User: The target is an ABM domain-containing protein from Methylobacterium, possibly just one domain of it: MIDIVKVLREQHPDLGPYVLALRERSGLVAPDDPDALAPEVRDWAAAEAPSTGFSRRRVTYAPFPGLPEETRTLSVVAFDSAADLARFATRWT

The starting design is an 82-residue minibinder: SEVERELEEIAEETKKLAKELGEQVFNILLALIEEHQANPFTGEDKRSVRVFFNKAIRQHKKAGAPKEVIKLLKRLKKVLLA

A model of the two together, with the target as the first chain:
């Protein structure tokens, strides 16, 4: 399994060390706006993990060792602290 | 250091158990290990990390995860919160 967080940190260092990639079908992204968290998630984060920052990020990596690299756009949340990351992960993953 | 070596061993074990952990938990564990090695957790961070691990252990036990998964989660929790 690819360490997608390491890929994100290497290719998007402005995100910082506290990052999660959201699964496409997790329901955490707004169904009618791929650039936004679902309203329930956004409202919860404002109260409980206020450093939560959502963005869409292009990454390039080989999905398996020895295979060609692929480019994908990932839905990403970044945080200012391990506490906010852990709170978000506990509630939504 | 000894903590760094132990975390490297735990990271390798985490990669070996990636399928059993599931993609989301796997990525979170690696992120926590890497951050702890750069900046060990303190205060409020420890409390939130403890809650995460307690939930993860409970959920994997409920799902019937292998004992090695539970042992890994408990071992990592102990090291990160030391």
């Amino acid at each position: 399994m690819i360490d997608i967080v390491k890929v994100l940190r290497e290719q998007h260092p402005d995100l910082g060390p506290y990052v999660l990639a959201l699964r496409e079908r997790s329901g955490l992204v707004a169904p009618d706006d791929p650039d936004a968290l679902a309203p329930e998630v956004r409202d919860w984060a404002a109260a409980e993990a206020p450093s939560t920052g959502f963005s869409r990020r292009r990454v390039t990596y080989a999905p398996f060792p020895g295979l060609p690299e692929e480019t994908r756009t990932l839905s990403v949340v970044a945080f200012d602290s391990a506490a906010d990351l852990a709170r978000f992960a506990t509630r939504w993953t | 250091s000894e903590v760094e070596r132990e975390l490297e061993e735990i990271a390798e074990e985490t990669k070996k158990l990636a399928k059993e952990l599931g993609e989301q938990v796997f990525n979170i564990l690696l992120a926590l290990i890497e951050e702890h090695q750069a900046n060990p957790f303190t205060g409020e961070d420890k409390r939130s990390v403890r809650v995460f691990f307690n939930k993860a252990i409970r959920q994997h036990k409920k799902a019937g995860a292998p004992k090695e998964v539970i042992k890994l989660l408990k071992r990592l929790k102990k090291v990160l919160l030391a």

How does it sit on the target?

Reply: All the structures and binding outcomes here are computed predictions, not measurements. The binder engages mainly through helices 2 and 3. Its A18, in helix 1, joins E23 and F26 around the target's M1. Along helix 2, L30 meets target D3, I28 rests against target L20 and A89, E34 pairs with target R9, and E35 reaches target P17 and Y18.

The following loop and helix 3 face a target helix. Binder F41 and D45 contact its A82, S48 its A83, E44 its R87, F52 its A89 and K55 its T90.

User: Taking that as the working design, what does F52→M in helix 3 do?

Reply: The mutant ranks lower. F52 lies against the target's A89, where a broad, rigid ring can cover the small methyl group. A flexible methionine may cover it less well, but the mutant has no reliable modelled placement to confirm this. F52 stays.

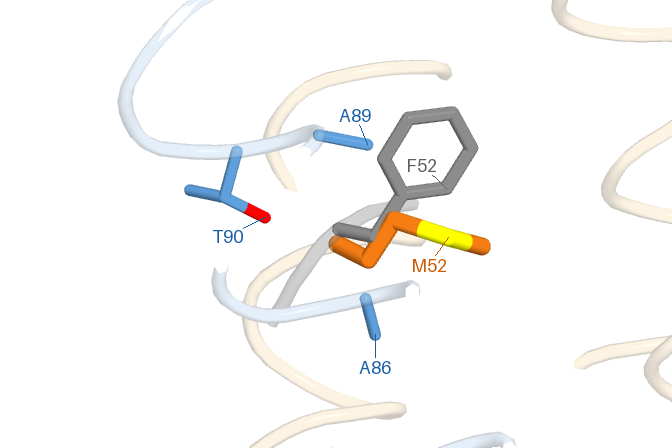
F52→M near target A86, A89 and T90, with the old side chain in gray, the new one in orange and target residues in blue. Throughout, dashed lines are the polar contacts of just the one model drawn; the text goes by what most predictions agree on, which may be fewer bonds.

User: What about L30→W in helix 2?

Reply: Predicted binding is essentially unchanged. Leucine touches the target's D3, and tryptophan keeps that contact while adding a hydrogen bond to it. The new bond may only replace one that the aspartate would make with water. The working design keeps L30.

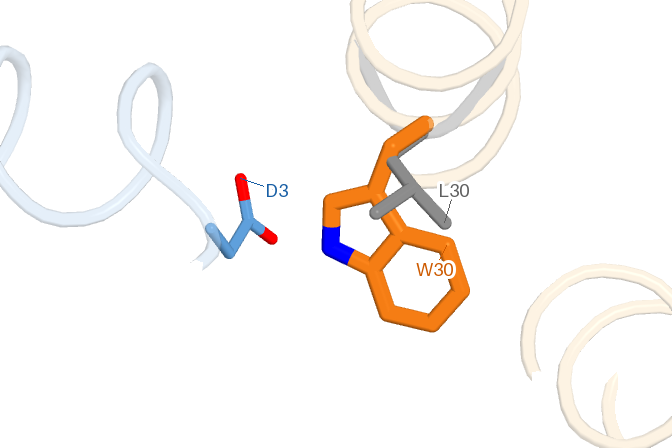
L30→W beside the target's D3.

User: And its neighbour, A31→Y?

Reply: This substitution is predicted to weaken binding. A31 just grazes the target's V5 and V19, and the tyrosine mutant cannot be positioned with confidence. A plausible reading is that the gap accommodates a methyl group but not a whole aromatic ring, so alanine remains.

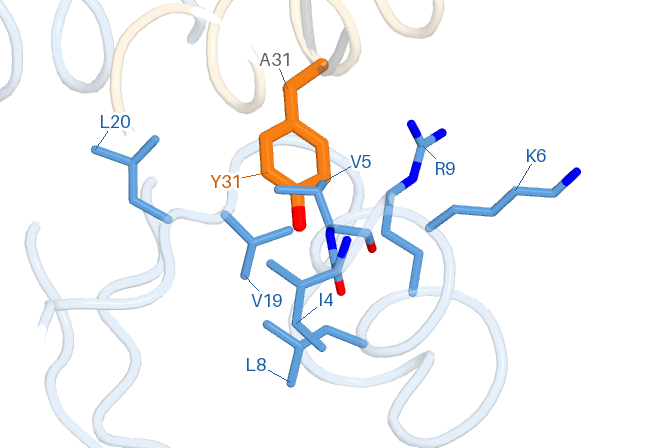
A31→Y laid onto the earlier design's pose, among target residues including V5, V19 and L20.

User: How does I28→F, also in helix 2, fare?

Reply: It ranks below the working design. I28 spans the target's L20 and A89, a nonpolar patch between a strand and a helix. Phenylalanine is hydrophobic too, which suggests that its longer, flatter shape is the difficulty, though its own contacts are uncertain. I28 is retained.

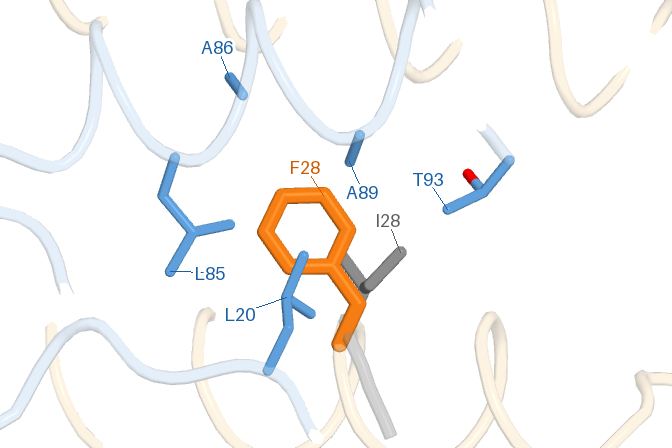
I28→F with target L20, L85, A86, A89 and T93.

User: What happens with F41→D, in the loop after helix 2?

Reply: Binding is expected to weaken. F41 leans on the target's A82, whereas aspartate offers little nonpolar surface and is costly to withdraw from water. That explanation rests on general chemistry, since the mutant's arrangement on the target is unresolved. Phenylalanine stays.

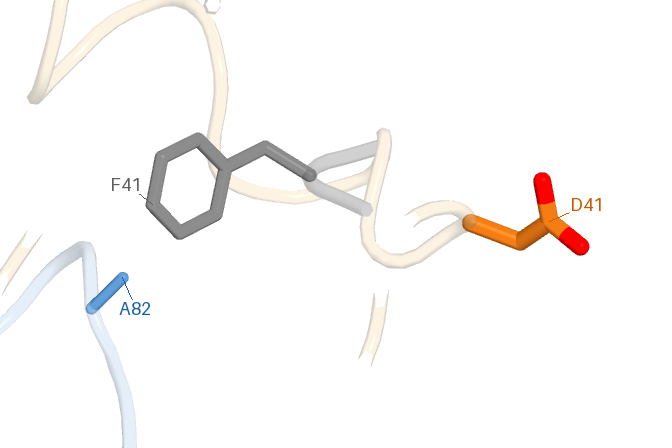
F41→D superimposed on the earlier design's pose, next to target A82.

User: Back in helix 2, what about E34→Y?

Reply: This mutant ranks far higher. E34 forms a salt bridge with the target's R9, but it also sits close to the negatively charged target D3. Tyrosine gives up the salt bridge, hydrogen-bonds to D3 and lays its ring against target D3, V5, K6 and R9. Elsewhere, binder I28 gains contact with target T93.

Relief from charge repulsion and broader packing probably both contribute, so a salt bridge is best judged together with its neighbours. The Y34 mutant becomes the working design.

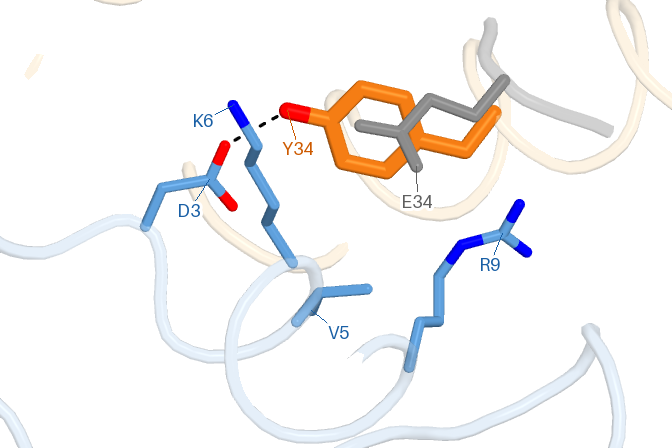
E34→Y among the target's D3, V5, K6 and R9.

User: On that background, what does V49→F in helix 3 do?

Reply: It is predicted to weaken binding sharply. Valine only skims the target's A86, while phenylalanine presses against both A82 and A86. The added contact does not explain the loss, although a bulky ring might hinder the helices from seating closely. V49 remains.

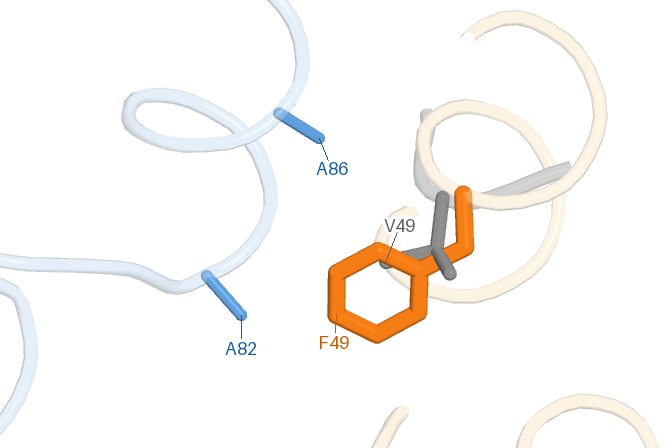
V49→F facing target A82 and A86.

User: And F26→M in helix 2?

Reply: The two designs rank about level. Either side chain rests on the target's M1, suggesting that nonpolar contact matters more here than aromaticity. In the mutant, binder K15 gains a salt bridge with target D3, while binder E23 loses one that the working design makes with target R23. F26 is kept.

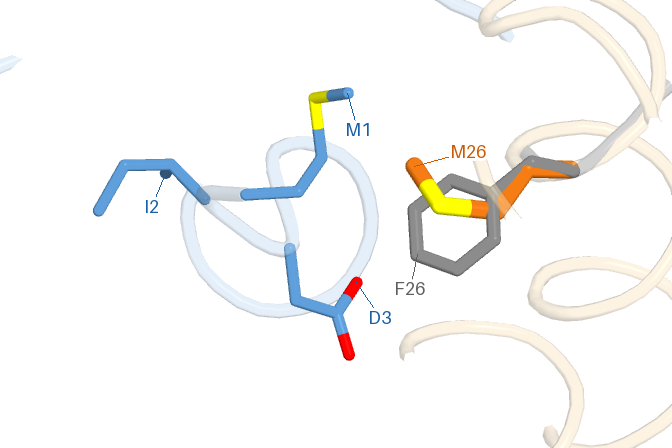
F26→M alongside target M1, I2 and D3.

User: What is the effect of K15→E in helix 1?

Reply: The mutant ranks far lower. K15 makes only marginal contact with the target's D3, but their charges are complementary. Glutamate puts a negative charge near that aspartate, probably turning attraction into repulsion. New contacts from binder L32 to target L85 and binder E35 to target P17 do not compensate, and lysine stays.

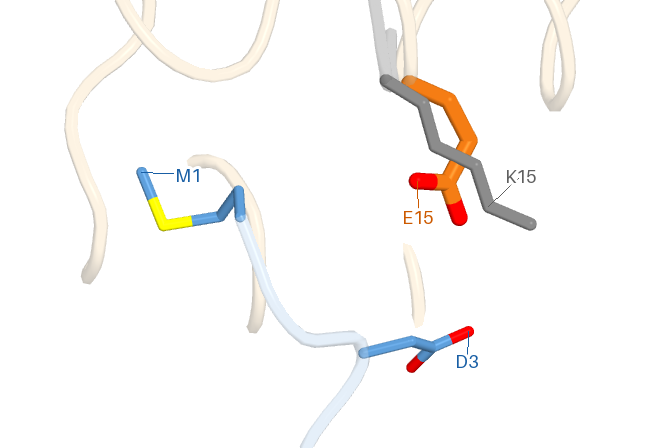
K15→E near the target's M1 and D3.

User: How about L32→A in helix 2?

Reply: Predicted binding is much weaker. L32 only brushes the target's L85, and the mutant has no dependable pose, so the contacts leave the size of the loss unexplained. Leucine may fill space at the interface or support the binder's own fold. It remains in the working design.

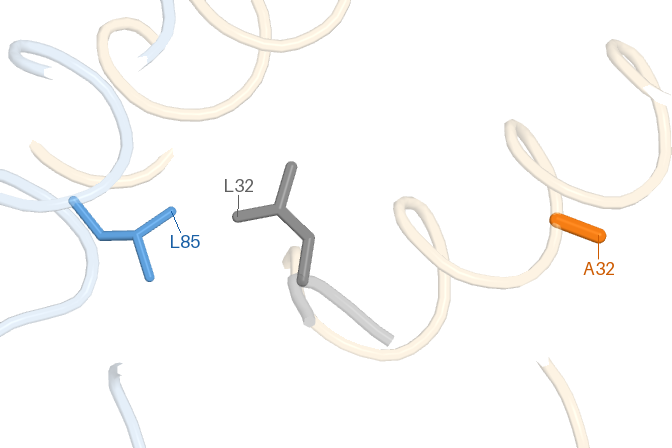
L32→A overlaid on the earlier design's pose, beside target L85.

User: What does the binder's A18→I in helix 1 do?

Reply: It ranks far below the working design. Both residues contact the target's M1, but with isoleucine present, binder E23 no longer does. The larger, branched side chain may crowd M1, and it is also less favorable in a helix. Although binder K15 gains a salt bridge to target D3 and binder L32 meets target L85, A18 is kept.

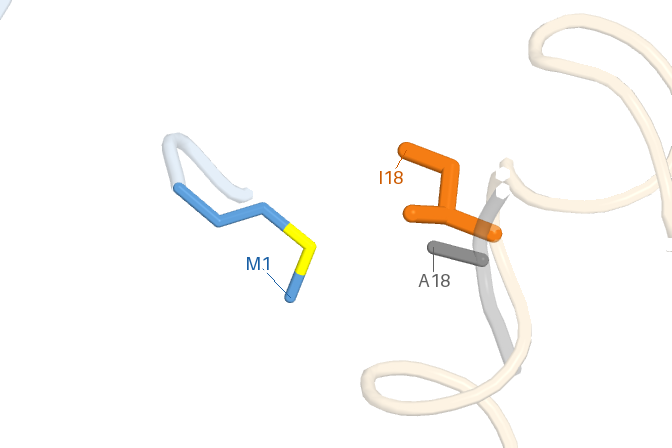
A18→I next to the target's M1.

User: Returning to binder position 34, what about Y34→A?

Reply: A large loss of binding is predicted. Alanine scarcely reaches the target's R9, giving up tyrosine's hydrogen bond to target D3 and its packing across that patch. Binder E35 picks up a salt bridge with R9 and contact with target P17, while binder E23 loses its bridge to target R23.

Alanine carries no charge to repel D3 either, so tyrosine's value appears to include its own contacts. Y34 stays.

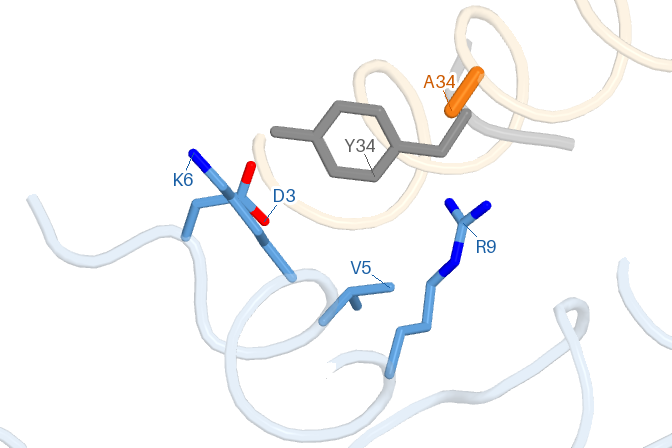
Y34→A with target D3, V5, K6 and R9.

User: And K15→L?

Reply: This ranks far lower as well. Lysine's slight contact with target D3 disappears, and leucine finds no lasting partner on the target, though binder E35 gains contacts with target P17 and Y18. Since both a neutral and an acidic replacement fare badly, the likely common cause is loss of the positive charge, which can act without close packing. K15 is retained.

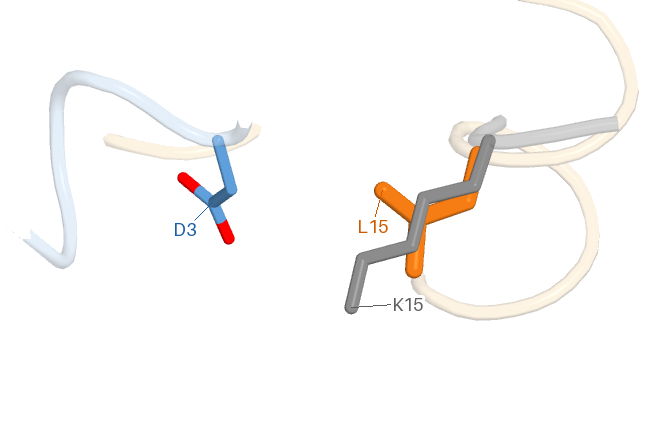
K15→L near target D3.

User: What happens with N39→Y in the loop?

Reply: It is predicted to weaken binding. N39 lightly touches the target's Y18, whereas the new tyrosine makes no consistent target contact. Binder E35 gains contacts with target P17 and Y18, and binder E23 loses its salt bridge with target R23. The compact, polar asparagine may suit this loop better, and it stays.

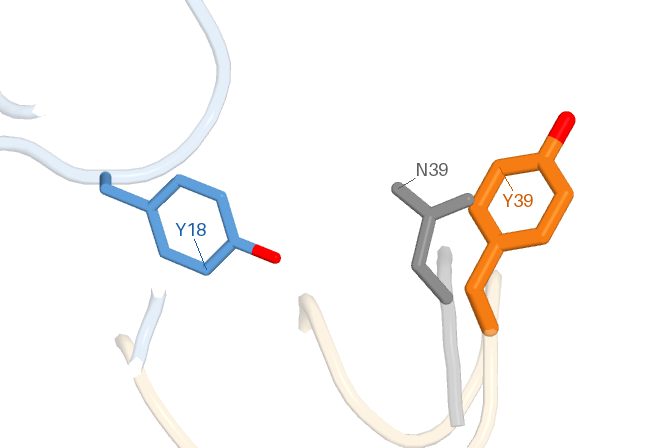
N39→Y beside the target's Y18.

User: How does K55→T in helix 3 compare?

Reply: It ranks lower. Lysine lies along the target's T90 and hydrogen-bonds to its backbone. Threonine preserves the packing but loses the bond, probably because it is too short to reach. The working design keeps K55.

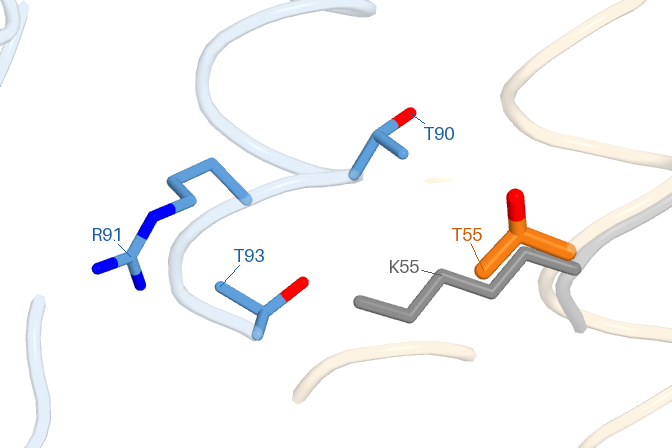
K55→T with target T90, R91 and T93.

User: And V51→I, a turn earlier in that helix?

Reply: Predicted binding weakens. Valine and isoleucine both make only glancing contact with the target's T90, and binder E35 gains contacts with target P17 and Y18. Nothing in these contacts accounts for the decline. V51 remains.

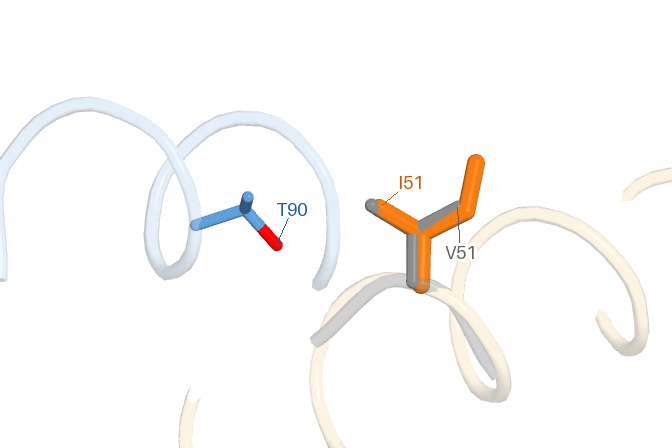
V51→I near the target's T90.

User: What about S48→A in the same helix?

Reply: This substitution is predicted to strengthen binding. Serine sits against the target's A83 and hydrogen-bonds to its R87. Alanine keeps the A83 contact without that bond, and binder E44 gains packing against R87. Alanine favors a helix and is easier to bury than serine, which may outweigh the lost hydrogen bond. A48 joins Y34 in the working design.

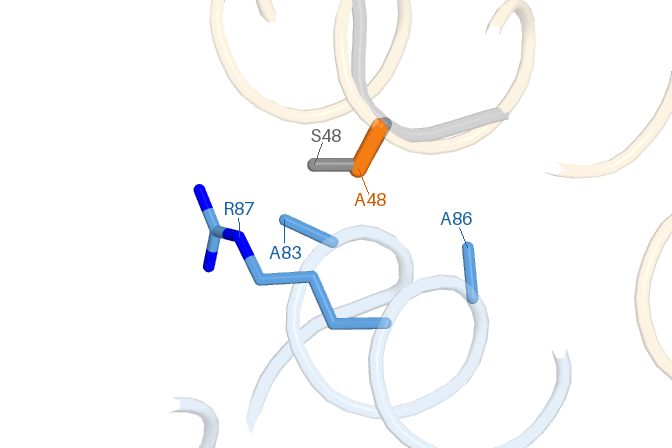
S48→A facing target A83, A86 and R87.

User: With those in place, what does E35→A in helix 2 do?

Reply: The mutant ranks higher. Glutamate contacts the target's Y18 and A82, and alanine retains only Y18. Elsewhere, binder K15 forms a salt bridge with target D3, binder E23 meets target R23, and binder L32 settles against target L85. Removing a long, charged side chain from a largely nonpolar spot may let the helix fit more comfortably. A35 is carried forward.

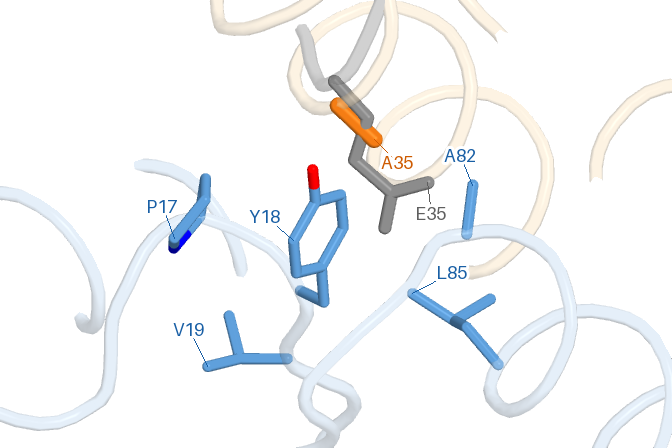
E35→A among target P17, Y18, V19, A82 and L85.

User: Which design ranks highest overall?

Reply: The one carrying E34→Y + S48→A + E35→A, which ranks far above the start and has a confidently predicted interface. Its sequence is: SEVERELEEIAEETKKLAKELGEQVFNILLALIYAHQANPFTGEDKRAVRVFFNKAIRQHKKAGAPKEVIKLLKRLKKVLLA

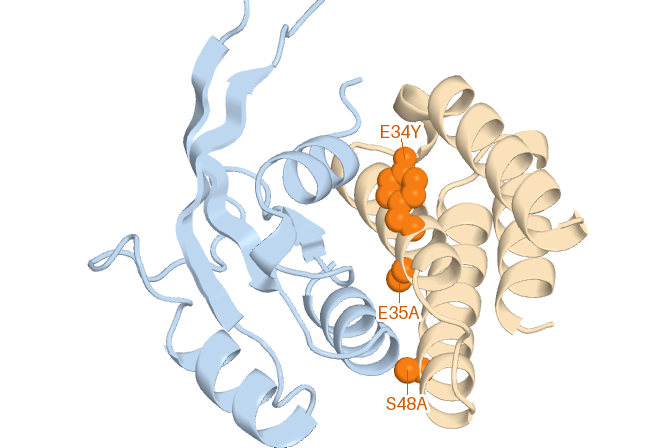
The whole final complex, with the target in pale blue, the binder in pale orange and the side chains from E34→Y + S48→A + E35→A as orange spheres.

User: What does this target want from a binder?

Reply: The predictions favor tyrosine at binder position 34, where it can cover the target's D3, V5, K6 and R9 and hydrogen-bond to D3. They also favor a positive charge at binder position 15, and disfavor acidic residues at either position near that aspartate.

Nonpolar contact appears to depend on the binder's I28, L32, F41 and F52, which between them cover target L20, A82, L85 and A89. Among the binder's polar residues, K55 is preferred for its apparent reach to the target backbone, and N39 over an aromatic in the loop. Binder positions 26 and 30 each tolerate the large hydrophobic alternative examined.

Small side chains matter too. Alanine is favored over isoleucine at binder position 18, tyrosine at 31, glutamate at 35 and serine at 48, while valine is favored over the larger replacements at 49 and 51. The predictions argue against adding bulk at these sites, and against assuming that a lightly touching residue such as K15 or L32 is free to change.